# A nanobody against the bacterial ferric uptake regulation protein

The starting design is a 126-residue nanobody that sits against the ferric uptake regulation protein mainly through its CDR2 and CDR3 loops.

Target sequence: MKRRNTPAKQAVLNILHGSGKALNQEDIEQAVKGRMDRVTVYRILNSFCEDGYVHKILSDDGKHYFALCTSCEEKKHYHNHFHFRCLKCQKVECLKEEVAVKVPAGYQLQNVNCLLTGYCQACA

Starting nanobody: QVQLVESGGGPVEAGGSLRLSCAASGRTLGLVSLAWFRQAPGKEREFLSVLFMIINRISIADSVKGRFTMSRDPAKITVYLQMNGLKPEDTAVYYCAAYSEFISPYDVRAEDVDDWGQGTQVTVSS

Here is the predicted structure of the unmutated complex.
């Protein structure tokens, strides 16, 4: 896979990088207001999620949040996505720890997406 | 066009260490990733490590994990390859490579490289 870098793609990555935390789509739309519409933001985010540059996180408030994929394991991208969100500073990190997940016989596990919430080392 | 200049190669005894550097210049604003490859005599170029610039993510090939590490200079577009526990099998020309398009972080290929450095020879004696 080889995808053209465009000013729109760069703007979305810069916003996620500069924020240092997970952002929902509305946050990203506000940051790029006047530069691209919400359909373009949606397509860019989904493309980066498919390619492994960005993680989509379903939060306990029912909203999807997006964060840069800086430390996720390559081989486990589609199987083990364990993220930690600090409730104080709102930083999101990919956990390097693996947790065994068991499913009933006859089930085939494709992906695990787990959001852990609490207080990071700096905020604890 | 991104210009890449490798340095730090040379002869080394088995078990030794070397630190390679690659300085990028030219049209670097479009630069997406910088990578290290190597090519032993009679073999194809082998991926070693990659830095994805904007997301600040480094991946290292399994074959050298634990012995080689990649890092970057915070002040310049310069990357390093620290090579420890060198073996005669590590003898190769080591290349810096630049990607100016987004590539898969799970399948880093030599054929997708936009600009290559000239290479620096590493020779590991037994």
């Amino acid at each position: 896979m080889k995808r053209r870098n465009t000013p729109a793609k760069q703007a979305v990555l810069n916003i996620l990088h500069g924020s240092g935390k997970a952002l929902n789509q509305e946050d990203i739309e506000q940051a790029v207001k006047g530069r691209m519409d919400r359909v373009t933001v949606y397509r860019i985010l989904n493309s980066f999620c498919e390619d492994g540059y960005v993680h989509k996180i379903l939060s306990d408030d029912g909203k999807h949040y997006f964060a840069l994929c800086t430390s996720c394991e390559e081989k486990k991208h589609y199987h083990n996505h364990f993220h930690f969100r600090c409730l104080k500073c709102q930083k999101v990190e990919c956990l390097k720890e693996e947790v065994a997940v068991k499913v009933p016989a006859g089930y085939q596990l494709q992906n695990v997406n787990c959001l852990l919430t609490g207080y990071c080392q700096a905020c604890a | 066009q991104v210009q890449l200049v490798e340095s730090g190669g040379g002869p080394v005894e088995a078990g030794g260490s070397l630190r390679l550097s690659c300085a990028a210049s030219g049209r670097t604003l479009g630069l997406v990733s910088l990578a290290w490859f190597r090519q032993a005599p009679g073999k194809e170029r082998e991926f070693l490590s990659v830095l994805f610039m904007i997301i600040n993510r480094i991946s290292i090939a399994d074959s050298v994990k634990g012995r080689f590490t990649m890092s970057r200079d915070p002040a310049k577009i310069t990357v390093y390859l620290q090579m420890n526990g060198l073996k005669p099998e590590d003898t190769a020309v080591y290349y810096c490579a630049a990607y100016s398009e987004f590539i898969s972080p799970y399948d880093v290929r030599a054929e997708d490289v936009d600009d290559w450095g000239q290479g620096t020879q590493v020779t590991v004696s037994s």

Numbering runs sequentially along each chain, not by an antibody scheme. CDR3 lies along the target's N-terminal loop, near Lys2, and reaches across to target Gly52 and Tyr53. CDR2 touches the same two residues, along with target Leu13 and Leu68. However believable they look, all structures and binding effects here are computed, not measured. Each mutant is made from the best design so far, the incumbent, and compared with it.

## CDR2 and CDR3 around target Gly52 and Tyr53

What does R57K do in CDR2?

Result: Predicted binding is weaker. Arg57 hydrogen-bonds to the backbone of target Gly52 and Cys69 and rests on Thr70, while the mutant has no reliable pose. Lysine keeps the charge, so arginine's reach and multiple hydrogen-bond donors probably matter.

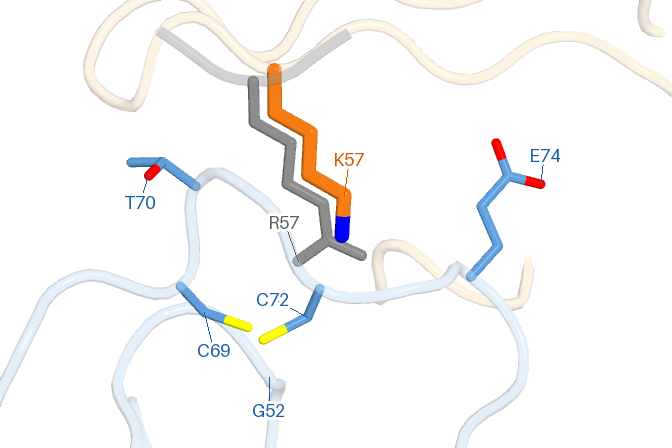
R57K near target Gly52, Cys69 and Thr70, with the old side chain gray, the new one orange and target residues blue. Throughout, dashed lines are the polar contacts of just the one model drawn; the text goes by what most predictions agree on, which may be fewer bonds.

How does F102N fare in CDR3?

Result: The swap is predicted to be damaging. Phe102 pairs backbones with target Arg3 and nestles against Arg3, Asn5, Lys9, Leu13, Phe48 and Tyr53. The mutant cannot be placed with confidence; small, polar asparagine presumably fills this partly hydrophobic pocket poorly.

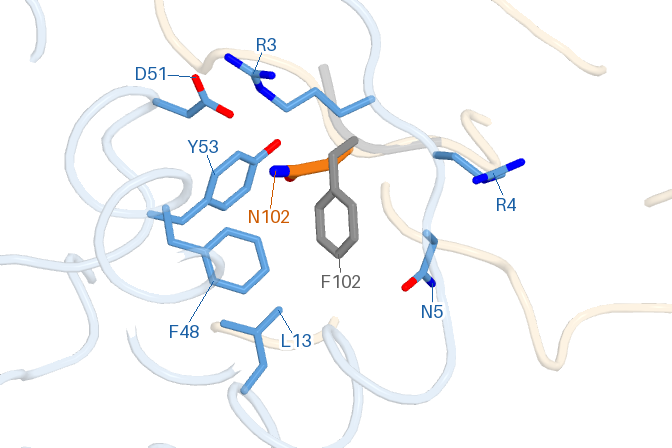
F102N, overlaid on the earlier pose, with target Leu13, Phe48 and Tyr53.

What happens with Y106F, further along CDR3?

Result: Predicted affinity rises, and this mutant becomes the incumbent. Tyr106 touches target Gly52, Glu74 and His77 and hydrogen-bonds to His77. Phe106, lacking the hydroxyl, lies against target Gly52 and Lys75, while the backbone of nanobody Gly30 gains a hydrogen bond to target Asn5. The His77 bond appears dispensable, and the benefit may come from a small shift in seating.

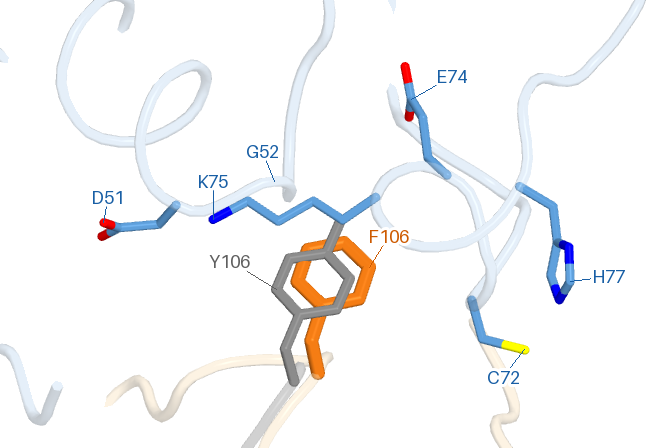
Y106F with target Gly52, Glu74, Lys75 and His77.

## The target's N-terminal loop and the surrounding surface

What is the effect of E101W in CDR3?

Result: There is a large predicted loss. Glu101 lies against target Lys2 and forms a salt bridge with it, whereas the mutant finds no dependable pose. Tryptophan removes the complementary charge and adds bulk, and either could be responsible.

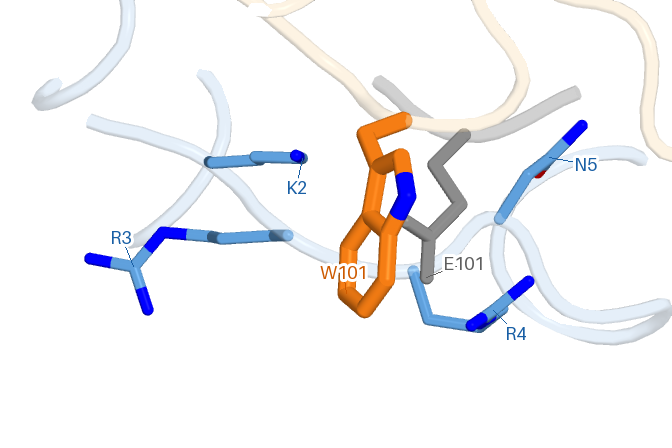
E101W beside target Lys2, Arg3, Arg4 and Asn5.

What about I55T in CDR2 together with F106L in CDR3?

Result: Predicted binding is much weaker. In the incumbent, Ile55 sits against target Leu13, Tyr53 and Leu68, and Phe106 against Gly52 and Lys75. The mutant's placement is uncertain. Threonine brings polarity to a hydrophobic patch and leucine gives up a flat ring, but their effects cannot be separated.

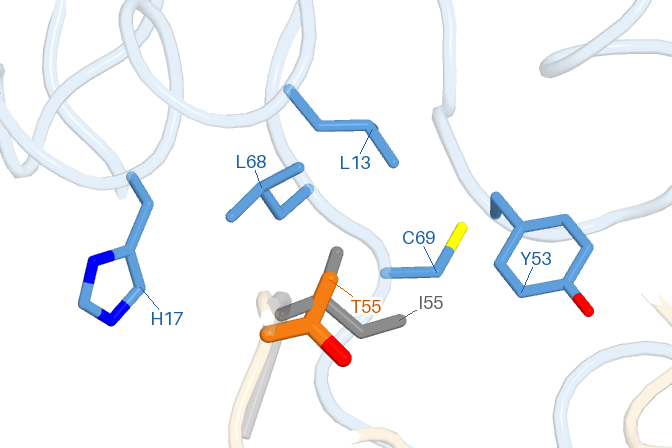
I55T, overlaid on the earlier pose, with target Leu13, Tyr53 and Leu68.

How do I58T in CDR2 and I103V in CDR3 behave together?

Result: The pair is predicted to be tolerated, with little change, and the incumbent stays. Ile58 only grazes target Cys72, and Thr58 makes no lasting contact. Val103 keeps the backbone hydrogen bond that Ile103 makes to target Tyr53, though nanobody Arg57 leaves target Thr70.

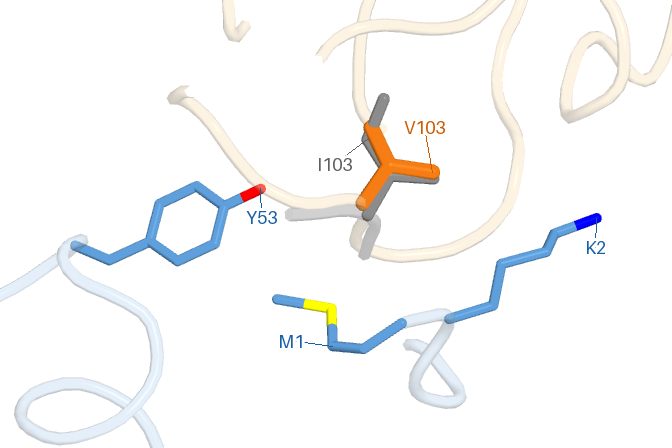
I103V with target Met1, Lys2 and Tyr53.

What does D112S do in CDR3?

Result: Predicted affinity falls sharply. Asp112 rests against target Lys2 and hydrogen-bonds to it through its backbone. Serine could make that bond too, yet no trustworthy pose emerges, suggesting that the acidic side chain attracts Lys2 or supports the loop's shape.

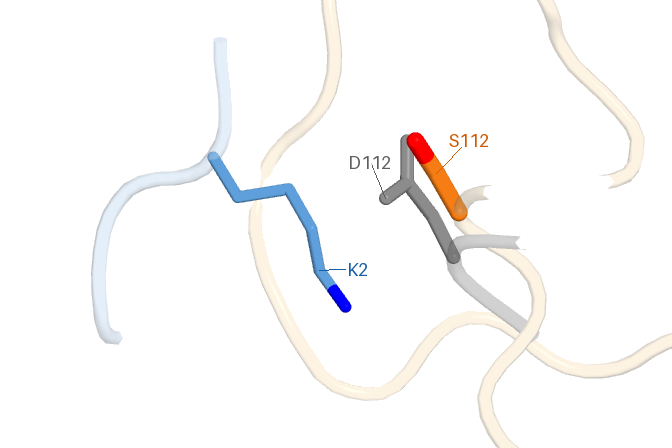
D112S beside target Lys2.

## CDR1 and the middle of CDR3

How does S33A in CDR1 compare?

Result: It brings a predicted gain and becomes the incumbent, keeping Y106F. Neither Ser33 nor Ala33 touches the target consistently, so contacts do not explain this. Losing the hydroxyl may improve packing within the nanobody.

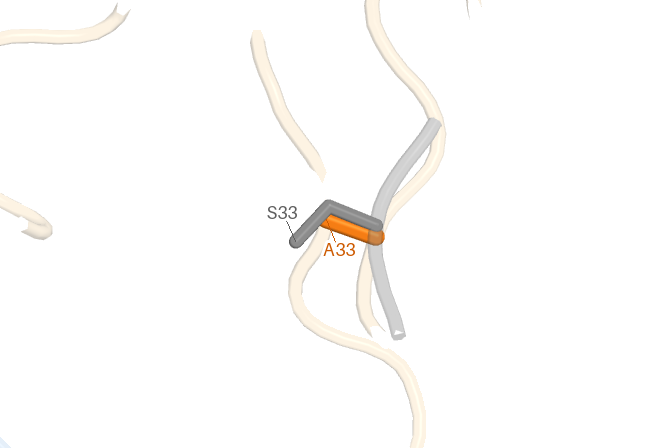
S33A, with no target residue close enough to be drawn.

What follows from combining I103V and F106Y?

Result: The predicted effect is negative. Val103 retains its backbone bond to target Tyr53, but where Phe106 lies against target Gly52, Glu74 and Lys75, Tyr106 merely brushes Lys76 and His79. Nanobody Arg57 loses its bonds to target Gly52 and Cys69, and nanobody Val32 gains contact with target Tyr53 as Pro105 loses it. The grip around Gly52 seems to loosen, though neither swap can be singled out.

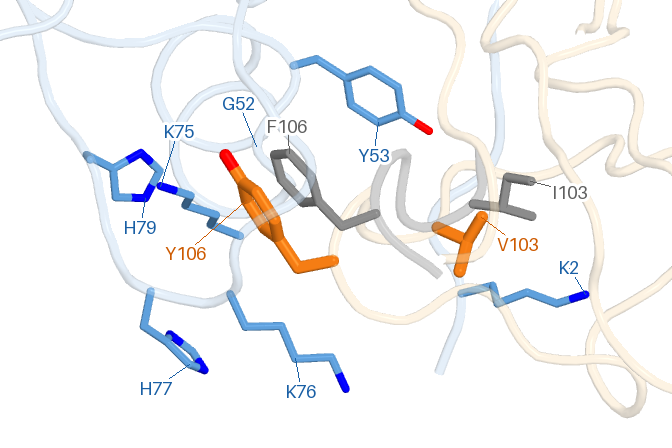
I103V and F106Y with target Gly52, Tyr53, Lys76 and His79.

What happens with F102H?

Result: This swap is predicted to be severely damaging. Phe102 occupies the pocket lined by target Leu13, Phe48 and Tyr53, and the mutant has no convincing pose. Histidine is aromatic but, like asparagine, smaller and more polar, so the pocket seems to need a large nonpolar group.

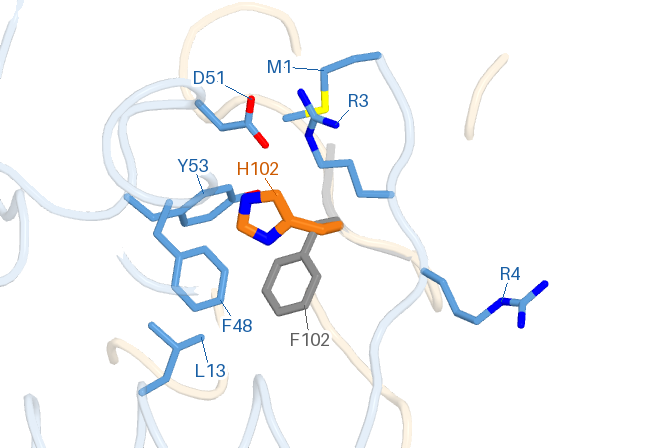
F102H, overlaid on the earlier pose, with target Leu13, Phe48 and Tyr53.

## Contacts with target Tyr53 and Lys2

What is the effect of F52Y in CDR2?

Result: Predicted binding is far weaker. Nanobody Phe52 leans on target Tyr53, and the mutant's position is unresolved. The added hydroxyl may be crowded, or buried without a partner.

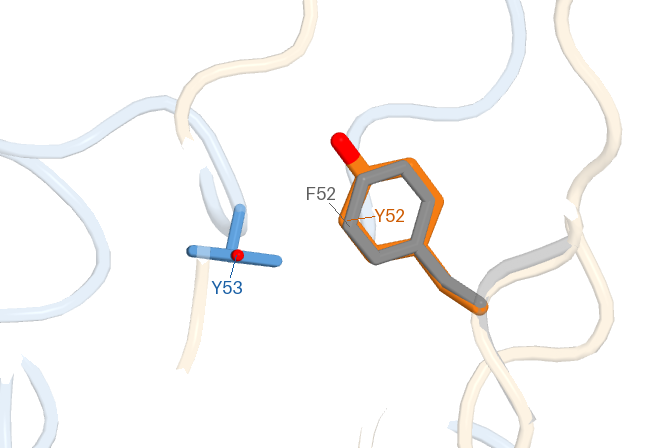
F52Y, overlaid on the earlier pose, beside target Tyr53.

How does D112K fare?

Result: The predicted loss is large. Unlike Asp112, Lys112 scarcely reaches target Lys2. Nanobody Glu101 loses its Lys2 salt bridge and settles against target Arg3 and Arg4, while nanobody Ile55 and Arg57 release target Tyr53 and Gly52, respectively. A new salt bridge from framework Lys65 to target Glu73 does not compensate. Repulsion may contribute, but the serine result suggests that losing aspartate is costly in itself.

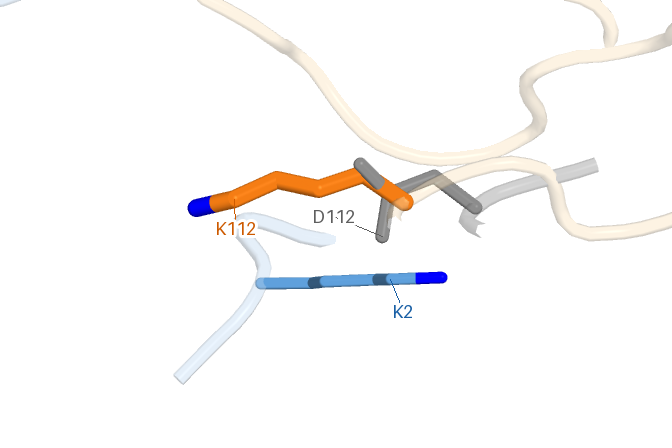
D112K beside target Lys2.

What about D114K, also in CDR3?

Result: Predicted affinity falls steeply. Asp114 forms a salt bridge with target Lys2, whereas Lys114 has no stable contact. Nanobody Asp112 takes up a salt bridge to Lys2 but loses its backbone bond there, and Phe106 leaves target Gly52. Reversing a charge beside this basic loop plausibly unsettles CDR3.

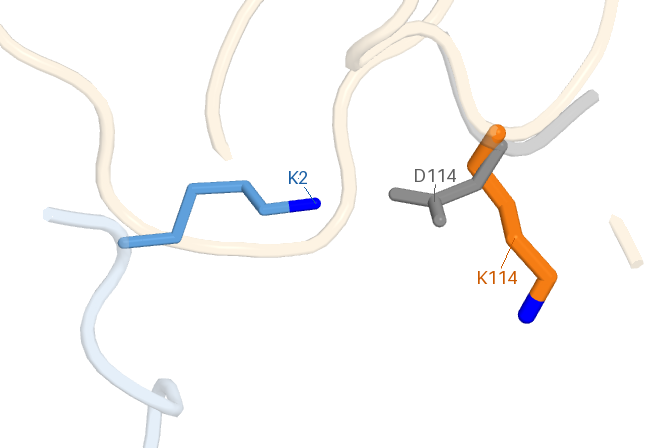
D114K beside target Lys2.

## CDR3 along target Asp51, Gly52 and Tyr53

What does I103V do alone?

Result: The predicted effect is strongly negative. Ile103 bonds to target Tyr53 through its backbone, and the mutant cannot be positioned reliably. Contacts do not explain why one methyl group matters so much, especially as Val103 keeps that bond in both earlier pairings. The effect may depend on the accompanying residues.

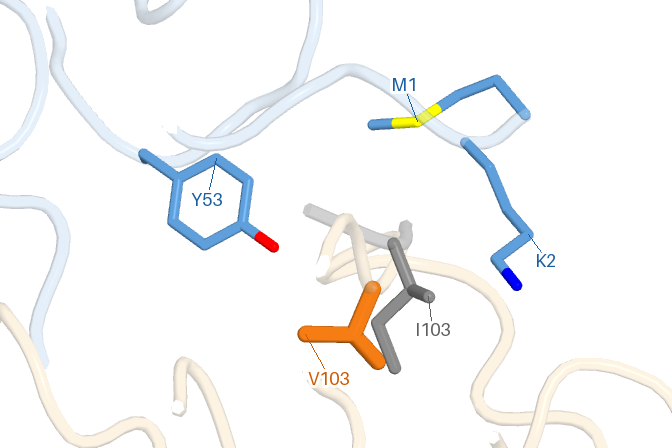
I103V, overlaid on the earlier pose, with target Met1, Lys2 and Tyr53.

How do P105V and F106Y behave together?

Result: Predicted binding is stronger, and this mutant becomes the incumbent. Val105 keeps Pro105's contacts with target Gly52 and Tyr53 and adds a backbone-to-backbone hydrogen bond with Asp51, perhaps because valine has the amide hydrogen that proline lacks. Tyr106 lies against target Asp51 and Gly52, giving up Phe106's contacts with Glu74 and Lys75.

Elsewhere, nanobody Val32 moves from target Asn5 to Tyr53, Ile54 reaches target His17, and the Ser100 backbone bonds to target Asn5. Arg57 loses its bond to target Cys69, and Glu101 its salt bridge to target Lys2. The credit belongs to the pair, since neither swap is tested alone on this incumbent.

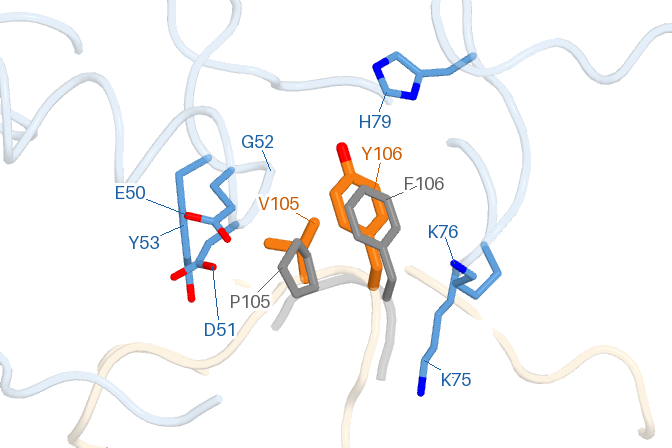
P105V and F106Y, with the earlier binder overlaid on the new pose, beside target Asp51, Gly52 and Tyr53.

## What this target wants from a binder

The best design carries S33A and P105V, with position 106 back to tyrosine. Its predicted binding is much stronger than the starting design's, and confidence in its modelled interface is moderate.

Final nanobody: QVQLVESGGGPVEAGGSLRLSCAASGRTLGLVALAWFRQAPGKEREFLSVLFMIINRISIADSVKGRFTMSRDPAKITVYLQMNGLKPEDTAVYYCAAYSEFISVYDVRAEDVDDWGQGTQVTVSS

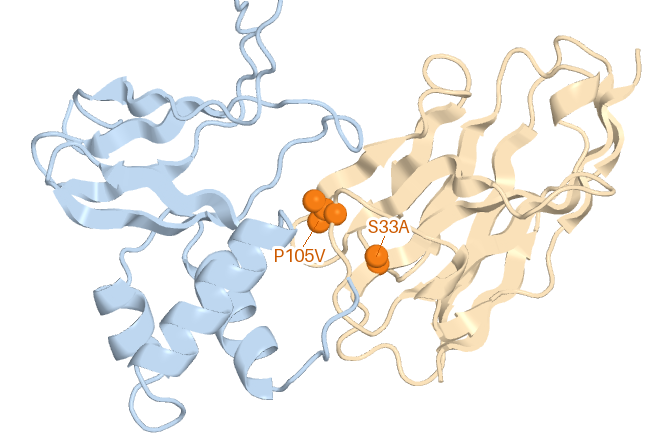
The final complex, with the target pale blue, the binder pale orange and side chains that differ from the start as orange spheres.

The predictions favor a nonpolar core, with Phe102 in the pocket formed by target Leu13, Phe48 and Tyr53, and nanobody Phe52 against Tyr53. Nanobody Ile54 and Ile55 extend this patch, though neither is tested alone. Around the core, they favor Arg57 bonding to the backbone of target Gly52, and acidic Glu101, Asp112 and Asp114 near target Lys2.

They also favor Ala33 in CDR1 and Ile103 in CDR3. The preferred ring at 106 appears to depend on context: phenylalanine does better beside Pro105, while tyrosine works with Val105, whose backbone pairs with target Asp51.

The predictions argue against polar replacements for nanobody Phe102, a hydroxyl on Phe52, lysine at 57, and removing or reversing the negative charges facing target Lys2. Even conservative swaps can carry a large predicted cost on this surface.